Mutating a nanobody against ribosomal protein bL21

How does a binder grip a surface where strand backbone, nonpolar side chains and charged groups lie side by side? Backbone needs well-aligned hydrogen-bond partners, nonpolar groups need a matching shape, and charges give up their water only at a cost. This site on bL21, a protein of the bacterial large ribosomal subunit, poses these problems together.

Target sequence: MIFKGTIMLAVFENGSKQYKVSVGDLIKIDQIDSPEGSKISFDKILMAFDDKNTELNSTKLSKMKVTGTIKRHGKHKKISVIKFKRRKHYMRSHGHKQSFTEIKIESIK

Starting nanobody sequence: QLQLVESGGGLVQAGGSMRLSCAASRNIEYYSVGWHRQAPGKQRELVANIEGHAYIYADSVKGRFTISRDNTKNTVYLQMNSLKVEDTAVYYCAARLGAYGRKYWGQGTQVTVSS

The two are predicted to dock like this:
Amino acid sequence: MIFKGTIMLAVFENGSKQYKVSVGDLIKIDQIDSPEGSKISFDKILMAFDDKNTELNSTKLSKMKVTGTIKRHGKHKKISVIKFKRRKHYMRSHGHKQSFTEIKIESIK
Amino acid sequence: QLQLVESGGGLVQAGGSMRLSCAASRNIEYYSVGWHRQAPGKQRELVANIEGHAYIYADSVKGRFTISRDNTKNTVYLQMNSLKVEDTAVYYCAARLGAYGRKYWGQGTQVTVSS
């Protein structure tokens, strides 16, 4: 078996939120003012684990980037908790829409 | 109000390099800042942008252009390498605070790449 030191999981921060990702993931982040098809990279990596499940140290993290491609922009639907006694609402059919950017994660290195 | 002033444009031969600067009138650390360009007869397009810790490049310039920011100088840079005639355009610095803030534009600087 040929074994490569590959980063299997990373957590990056952008816009005061953290995102746990692996290569191939399709994630939604707070909207970025950039068009579909743009390449995007994130340089604030909070933690990462290699293919041996070893956490990388802070020196290695400071040199890492999570890279992807912007696929689309859209709007979330607000999700409300349903309770008999306090409020009535609809799952995903009623609420505030917040804008998001959907990104395909292509590399973590 | 935020004022943006571009500099560094001019004439360069294909294959050459050029660095654009955009001086901002105030701290831009929390702004989405970057560069757009508009070639004659075409729509203005994103070239590169920094938003928080995200770095964005148009597919046509990735690997050749590098955006950077120096927050102590309130300045955004665009390093352009391996320039092509197709990169000829007016380059505009742009900035916005948050997803819903007003977008501010510089007046543009001409970049002309000759063959």

All structures and binding changes here are computed, and none is measured at the bench. Numbering runs sequentially along each chain and follows no antibody scheme.

In the starting model, the binder's second complementarity-determining region (CDR2) pairs with the target backbone at Lys39, Ser41 and Asp43, while Arg96 and Lys103 of CDR3 form salt bridges with target Asp33. Every mutation is in the binder, and each mutant is compared with the baseline, the best design so far.

1. Tyr55 in CDR2 pairs its backbone with target Ser41, and both hydrogen-bonds to and rests against Asp43. Evaluate tyrosine 55 to methionine: better binder, worse binder, or equivalent? Prediction: Worse binder. The mutant cannot be placed reliably on the target, so its contacts are unknown. A flexible chain may be a poor substitute for the flat ring.

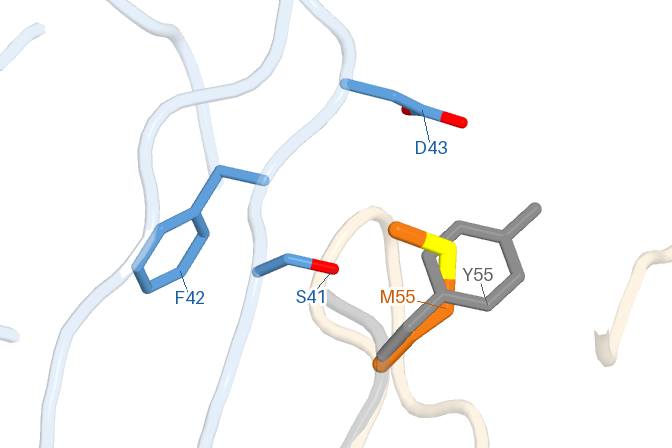
Tyrosine 55 (gray) to methionine (orange), with target Ser41, Phe42 and Asp43 (blue). Each close-up shows one of several predicted models, with close polar atoms joined by dashes; the text goes by what most predictions agree on, which may be fewer bonds.

2. Tyr57 in CDR2 makes a backbone hydrogen bond with target Lys39. Is the tyrosine 57 to tryptophan mutant worth synthesizing for tighter binding? Prediction: Yes, likely worth it, with a large gain. Trp57 keeps that bond and lies against target Lys39, Ile40, Ser41 and Thr67. Its broader ring probably buries enough surface to outweigh losing the Tyr55 hydrogen bond to target Asp43 and the packing of binder Lys62 on target Lys39. This mutant becomes the baseline.

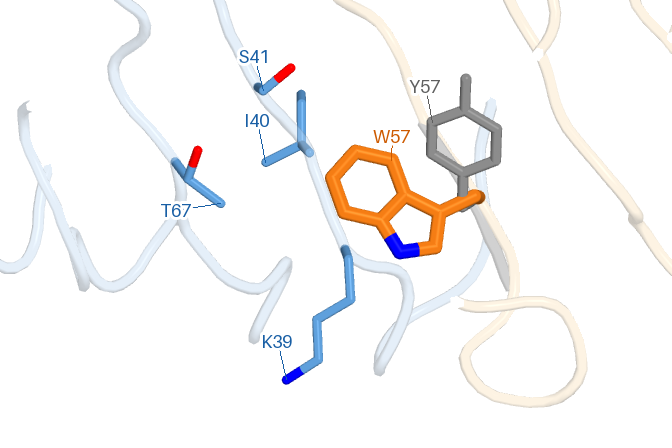
Tyrosine 57 to tryptophan, with target Lys39, Ile40, Ser41 and Thr67.

3. His53 in CDR2 hydrogen-bonds through its backbone to target Asn14 and Asp43, bonds to Asp43 through its side chain too, and leans on Lys44. How does binding shift, if at all, with histidine 53 to glycine? Prediction: It shifts sharply downward. Gly53 only grazes target Asn14, Ser41, Phe42 and Asp43. Removing the ring and loosening the backbone probably unseats this end of CDR2.

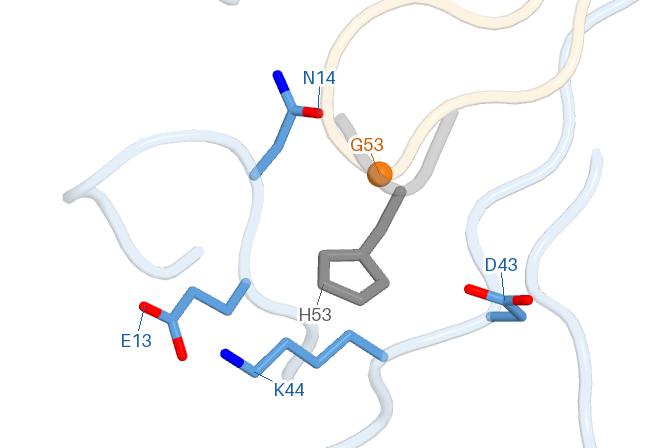
Histidine 53 to glycine, with target Glu13, Asn14, Asp43 and Lys44.

4. Gly52 in CDR2 only brushes target Asn14. What happens to binding if we go with glycine 52 to glutamine? Prediction: It is roughly unchanged. Gln52 also scarcely reaches Asn14, although the backbone of binder Ala54 gains a hydrogen bond to it. The added side chain seems to find little to hold, and the baseline keeps glycine.

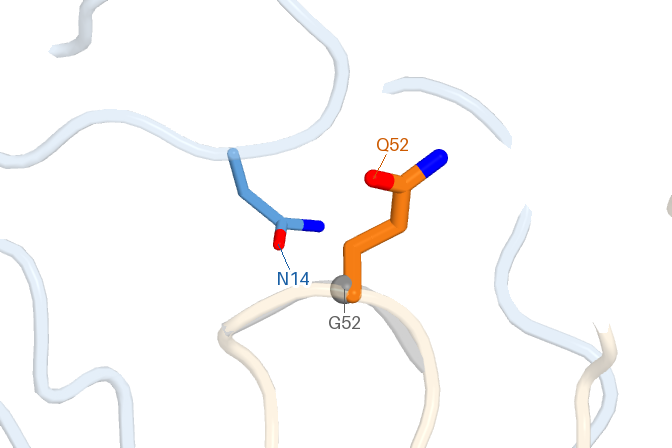
Glycine 52 to glutamine, beside target Asn14.

5. Ala54 in CDR2 sits against target Ile40 and Phe42. Evaluate alanine 54 to methionine: better binder, worse binder, or equivalent? Prediction: Better binder. Met54 keeps those neighbors and reaches target Ile32, suggesting that its pliable, nonpolar chain fills space a methyl group leaves empty. Binder His53 gains packing on target Asp43 and loses its backbone bond to Asn14. Met54 joins Trp57 in the baseline.

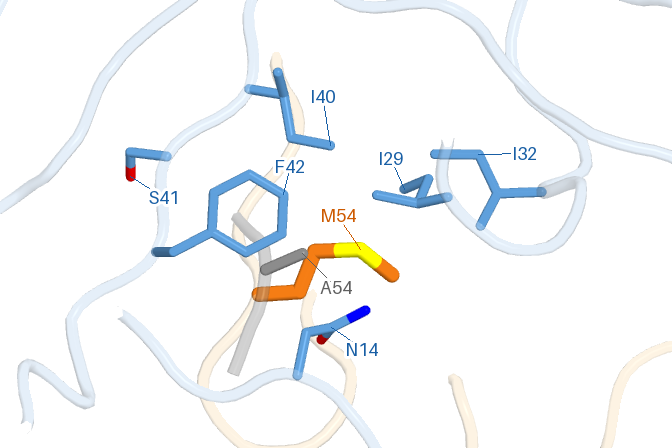
Alanine 54 to methionine, with target residues including Ile32, Ile40 and Phe42.

6. In this baseline, Tyr55 holds target Ser41 backbone to backbone. Is tyrosine 55 to proline worth making for tighter binding? Prediction: No, it probably binds far worse. No dependable bound arrangement emerges, so the explanation rests on general chemistry. Proline lacks an amide hydrogen and restricts the backbone, which would likely disrupt strand pairing.

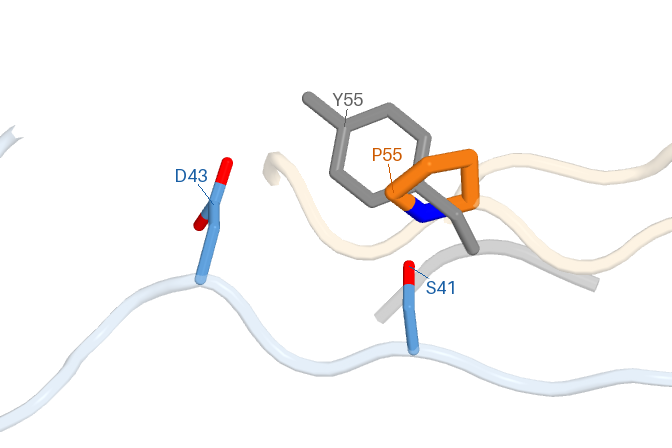
Tyrosine 55 to proline, overlaid on the baseline's pose, with target Ser41 and Asp43.

7. Trp57 here pairs with the backbone of target Lys39 and packs against that residue. How does binding shift, if at all, with tryptophan 57 to tyrosine? Prediction: It shifts far downward. The backbone bond survives, but the ring's packing goes. Binder Ile56 also leaves target Ile32, while binder Asp59 gains contact with Lys39. The smaller ring probably covers the strand less well.

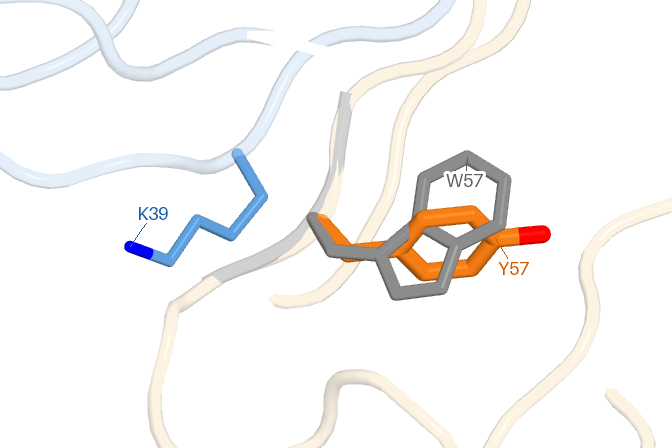
Tryptophan 57 to tyrosine, beside target Lys39.

8. His53 now bonds to target Asp43 through both backbone and side chain, and packs against Asp43 and Lys44. What happens to binding with histidine 53 to glycine in this setting? Prediction: Binding gets weaker. Only the backbone bond to Asp43 remains, which suggests that the side chain contributes something beyond keeping the strands paired.

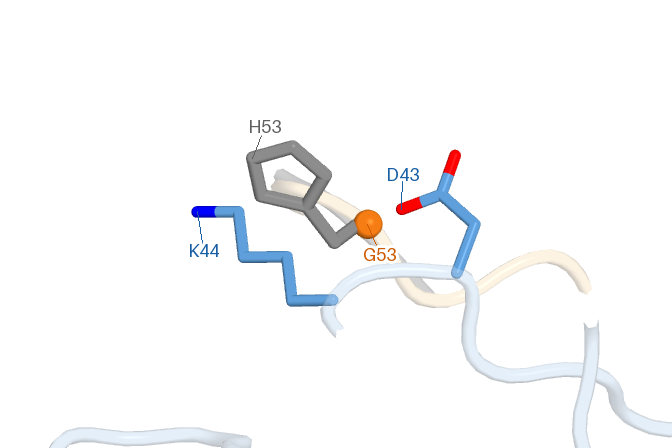
Histidine 53 to glycine, with target Asp43 and Lys44.

9. The steady contact of Tyr55 is still its backbone bond to target Ser41. Evaluate tyrosine 55 to leucine: better binder, worse binder, or equivalent? Prediction: Worse binder. Leu55 makes the same bond, so the contacts do not explain the drop. Tyrosine may support the local strand shape better than leucine, methionine or proline.

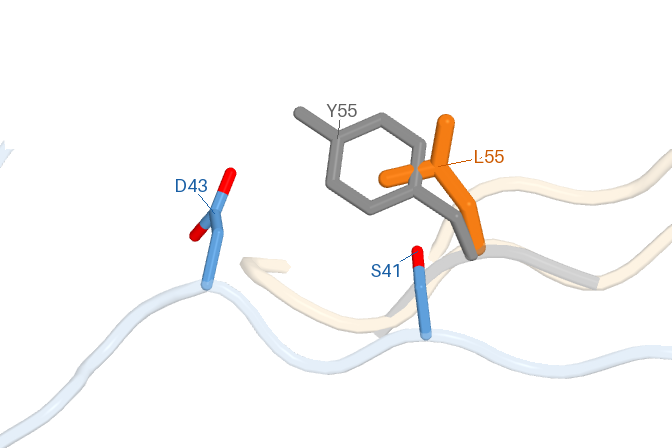
Tyrosine 55 to leucine, with target Ser41 and Asp43.

10. His53 hydrogen-bonds to target Asp43 and rests on Asp43 and Lys44. Is histidine 53 to glutamine worth synthesizing for tighter binding? Prediction: No, it probably binds much worse. Gln53 preserves the backbone bond and the packing, but loses the side-chain hydrogen bond. That bond may depend on the geometry of the histidine ring, so polarity alone seems insufficient.

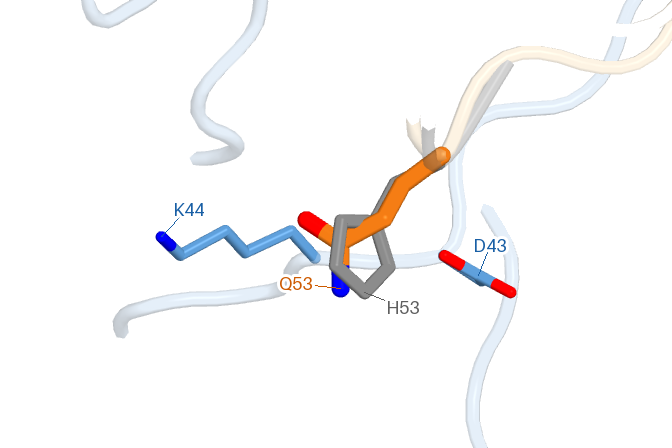
Histidine 53 to glutamine, with target Asp43 and Lys44.

11. With His53 bonded to target Asp43 and lying against it and Lys44, how does binding shift, if at all, with histidine 53 to aspartate? Prediction: It shifts steeply downward. Asp53 still touches Lys44, but loses the hydrogen bonds and brings a negative charge close to Asp43. Repulsion between the carboxylates likely adds to the cost.

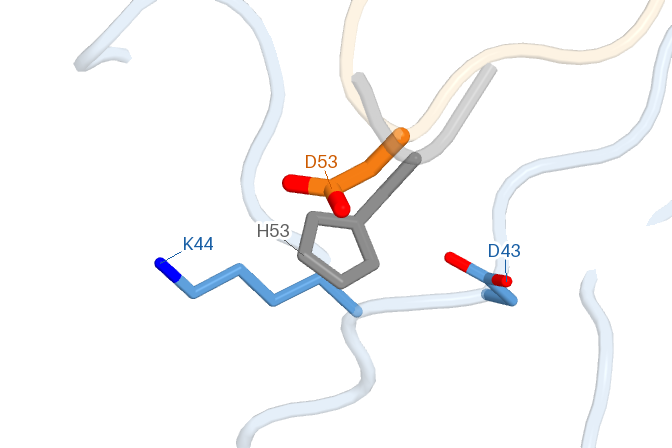
Histidine 53 to aspartate, with target Asp43 and Lys44.

12. Ala99 in CDR3 has no lasting contact with the target. What happens to binding if we go with alanine 99 to leucine? Prediction: It improves. Leu99 settles against target loop residues Gln31 and Asp33, and binder Asp59 gains packing on target Lys39. Even polar residues offer carbon surfaces, and leucine is probably long enough to cover them. Leu99 is carried into the baseline.

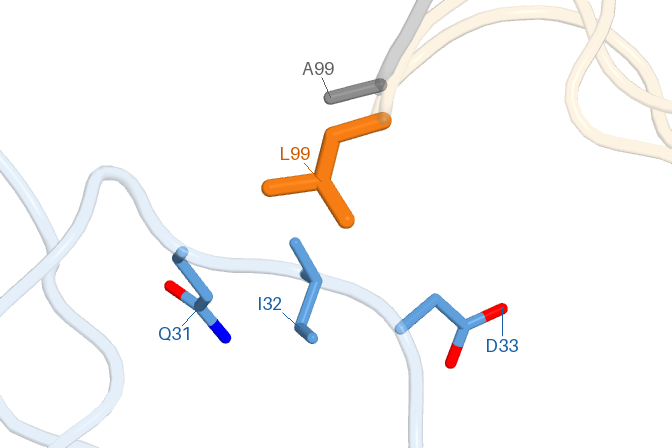
Alanine 99 to leucine, with target Gln31, Ile32 and Asp33.

13. In the new baseline, Trp57 spans target Lys39, Ile40, Ser41 and Thr67. Evaluate tryptophan 57 to tyrosine: better binder, worse binder, or equivalent? Prediction: Worse binder. Tyr57 retains only the backbone bond to Lys39. Binder Lys62 comes to rest against Lys39, but apparently cannot replace the surface that tryptophan covers.

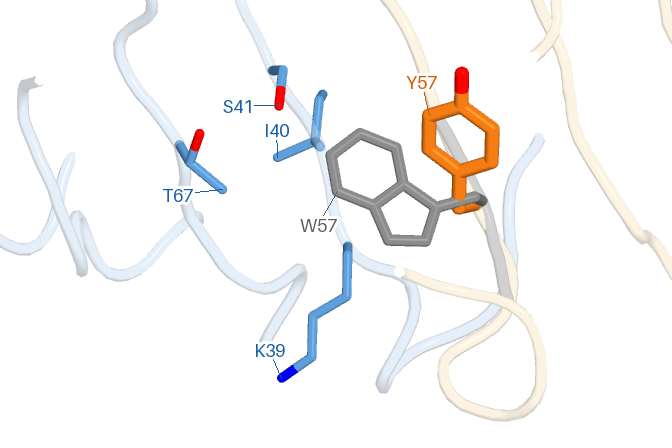
Tryptophan 57 to tyrosine, with target Lys39, Ile40, Ser41 and Thr67.

14. Met54 nestles among target Ile32, Ile40 and Phe42. Is methionine 54 to tryptophan worth making for tighter binding? Prediction: No, it probably binds far worse. Trp54 keeps those contacts, adds target Phe12, Asn14, Ile29, Ser41 and Ile103, and hydrogen-bonds to Asn14. Meanwhile, binder His53 trades packing on target Asp43 for Phe42. The added contacts do not explain a loss, but the rigid ring may crowd the site and disturb its neighbor.

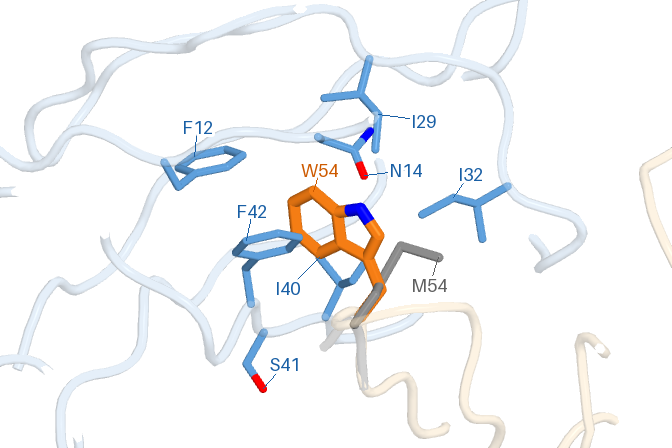
Methionine 54 to tryptophan, with target residues including Phe12, Asn14, Ile32, Ile40 and Phe42.

15. Trp57 covers target Lys39 through Ser41, along with Thr67. How does binding shift, if at all, with tryptophan 57 to aspartate? Prediction: It shifts downward. Asp57 keeps just the backbone bond and forms no salt bridge with Lys39. Binder Asp59 and Leu99 also lose their packing on target Lys39 and Gln31, respectively. Coverage seems to matter more here than an opposite charge.

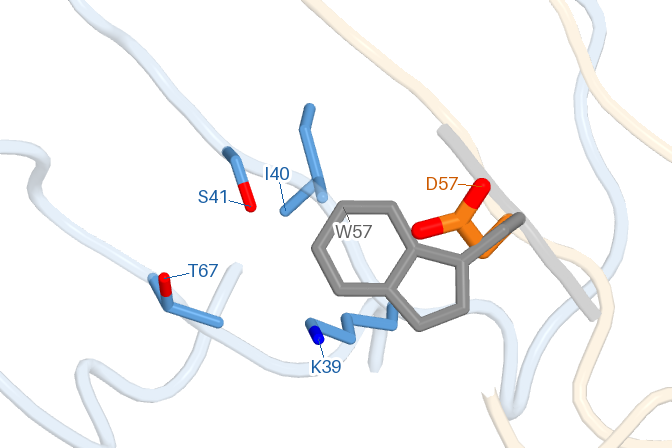
Tryptophan 57 to aspartate, with target Lys39, Ile40, Ser41 and Thr67.

16. With Trp57 lying across that same target patch, what happens to binding if we go with tryptophan 57 to glutamine? Prediction: Binding gets weaker. The backbone bond to target Lys39 persists, but the ring's contacts vanish, as does the packing of binder Asp59 on Lys39. A slender, neutral amide probably offers too little surface.

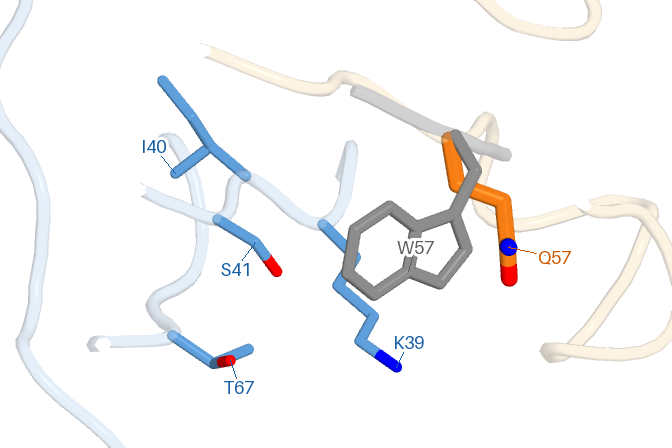
Tryptophan 57 to glutamine, with target Lys39, Ile40, Ser41 and Thr67.

17. Leu99 rests on target Gln31 and Asp33. Evaluate leucine 99 to asparagine: better binder, worse binder, or equivalent? Prediction: Much worse binder. Asn99 merely skims Gln31. Although close to leucine in shape, asparagine is polar and may prefer to stay in water. Taken with alanine, this suggests a need for both reach and nonpolar character.

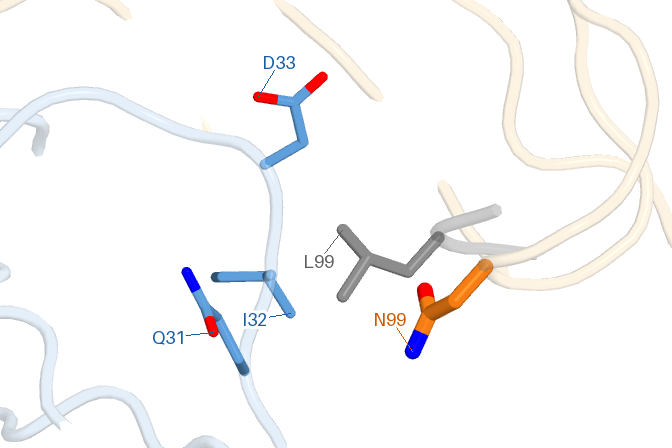
Leucine 99 to asparagine, with target Gln31, Ile32 and Asp33.

18. His53 still bonds to target Asp43 and packs against Asp43 and Lys44. With Leu99 in the binder, is histidine 53 to glycine worth synthesizing for tighter binding? Prediction: No, it probably binds worse. Gly53 keeps only the backbone bond, while binder Lys62 gains contact with target Lys39. The added CDR3 packing apparently does not make the histidine side chain dispensable.

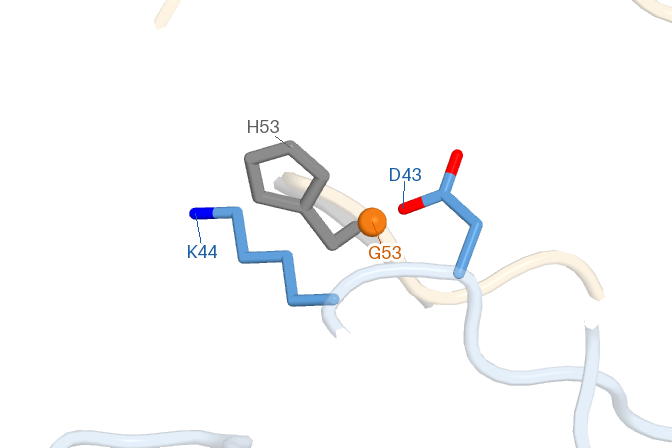
Histidine 53 to glycine, with target Asp43 and Lys44.

The best design overall is mutant 12, which combines tyrosine 57 to tryptophan, alanine 54 to methionine and alanine 99 to leucine. Its predicted binding is far better than that of the starting nanobody, and its interface is modelled with confidence.

Final sequence: QLQLVESGGGLVQAGGSMRLSCAASRNIEYYSVGWHRQAPGKQRELVANIEGHMYIWADSVKGRFTISRDNTKNTVYLQMNSLKVEDTAVYYCAARLGLYGRKYWGQGTQVTVSS

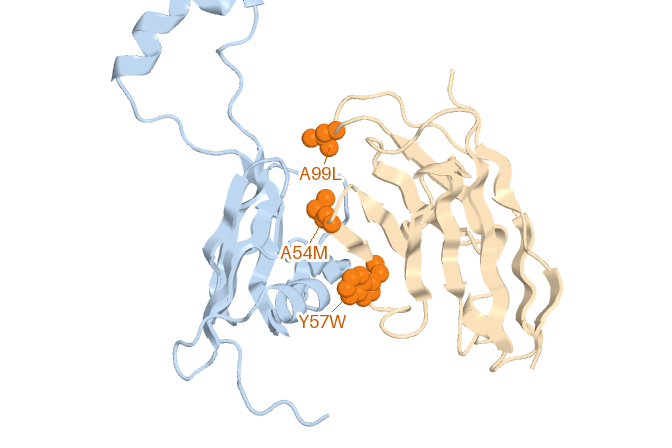
The final complex, with the target in pale blue, the binder in pale orange and the side chains that differ from the start as orange spheres.

The predictions favor a binder whose CDR2 backbone pairs with target Asp43, Ser41 and Lys39 through positions 53, 55 and 57, with particular side chains built on that pairing. Position 53 is best as histidine, bonding to target Asp43 and resting on Lys44. Position 54 suits a flexible, medium-sized nonpolar chain, with methionine fitting against target Ile32, Ile40 and Phe42. Position 55 prefers tyrosine, which hydrogen-bonds to target Asp43 in the final model, and position 57 prefers the broad ring of tryptophan across target Lys39, Ile40, Ser41 and Thr67.

In CDR3, the models favor leucine at 99 against target Gln31 and Asp33. Around these positions, binder Arg96 and Lys103 form salt bridges with target Asp33, binder Asp59 forms one with target Lys39, and binder Leu46 and Ile56 rest on target Ser34, though no mutant tests their contributions.

The predictions argue against glycine, glutamine or aspartate at 53, the bulk of tryptophan at 54, methionine, leucine and especially proline at 55, smaller side chains at 57, and a very short or polar one at 99. They favor intact strand pairing with side chains sized to the available space, since extra contacts alone do not ensure tighter predicted binding.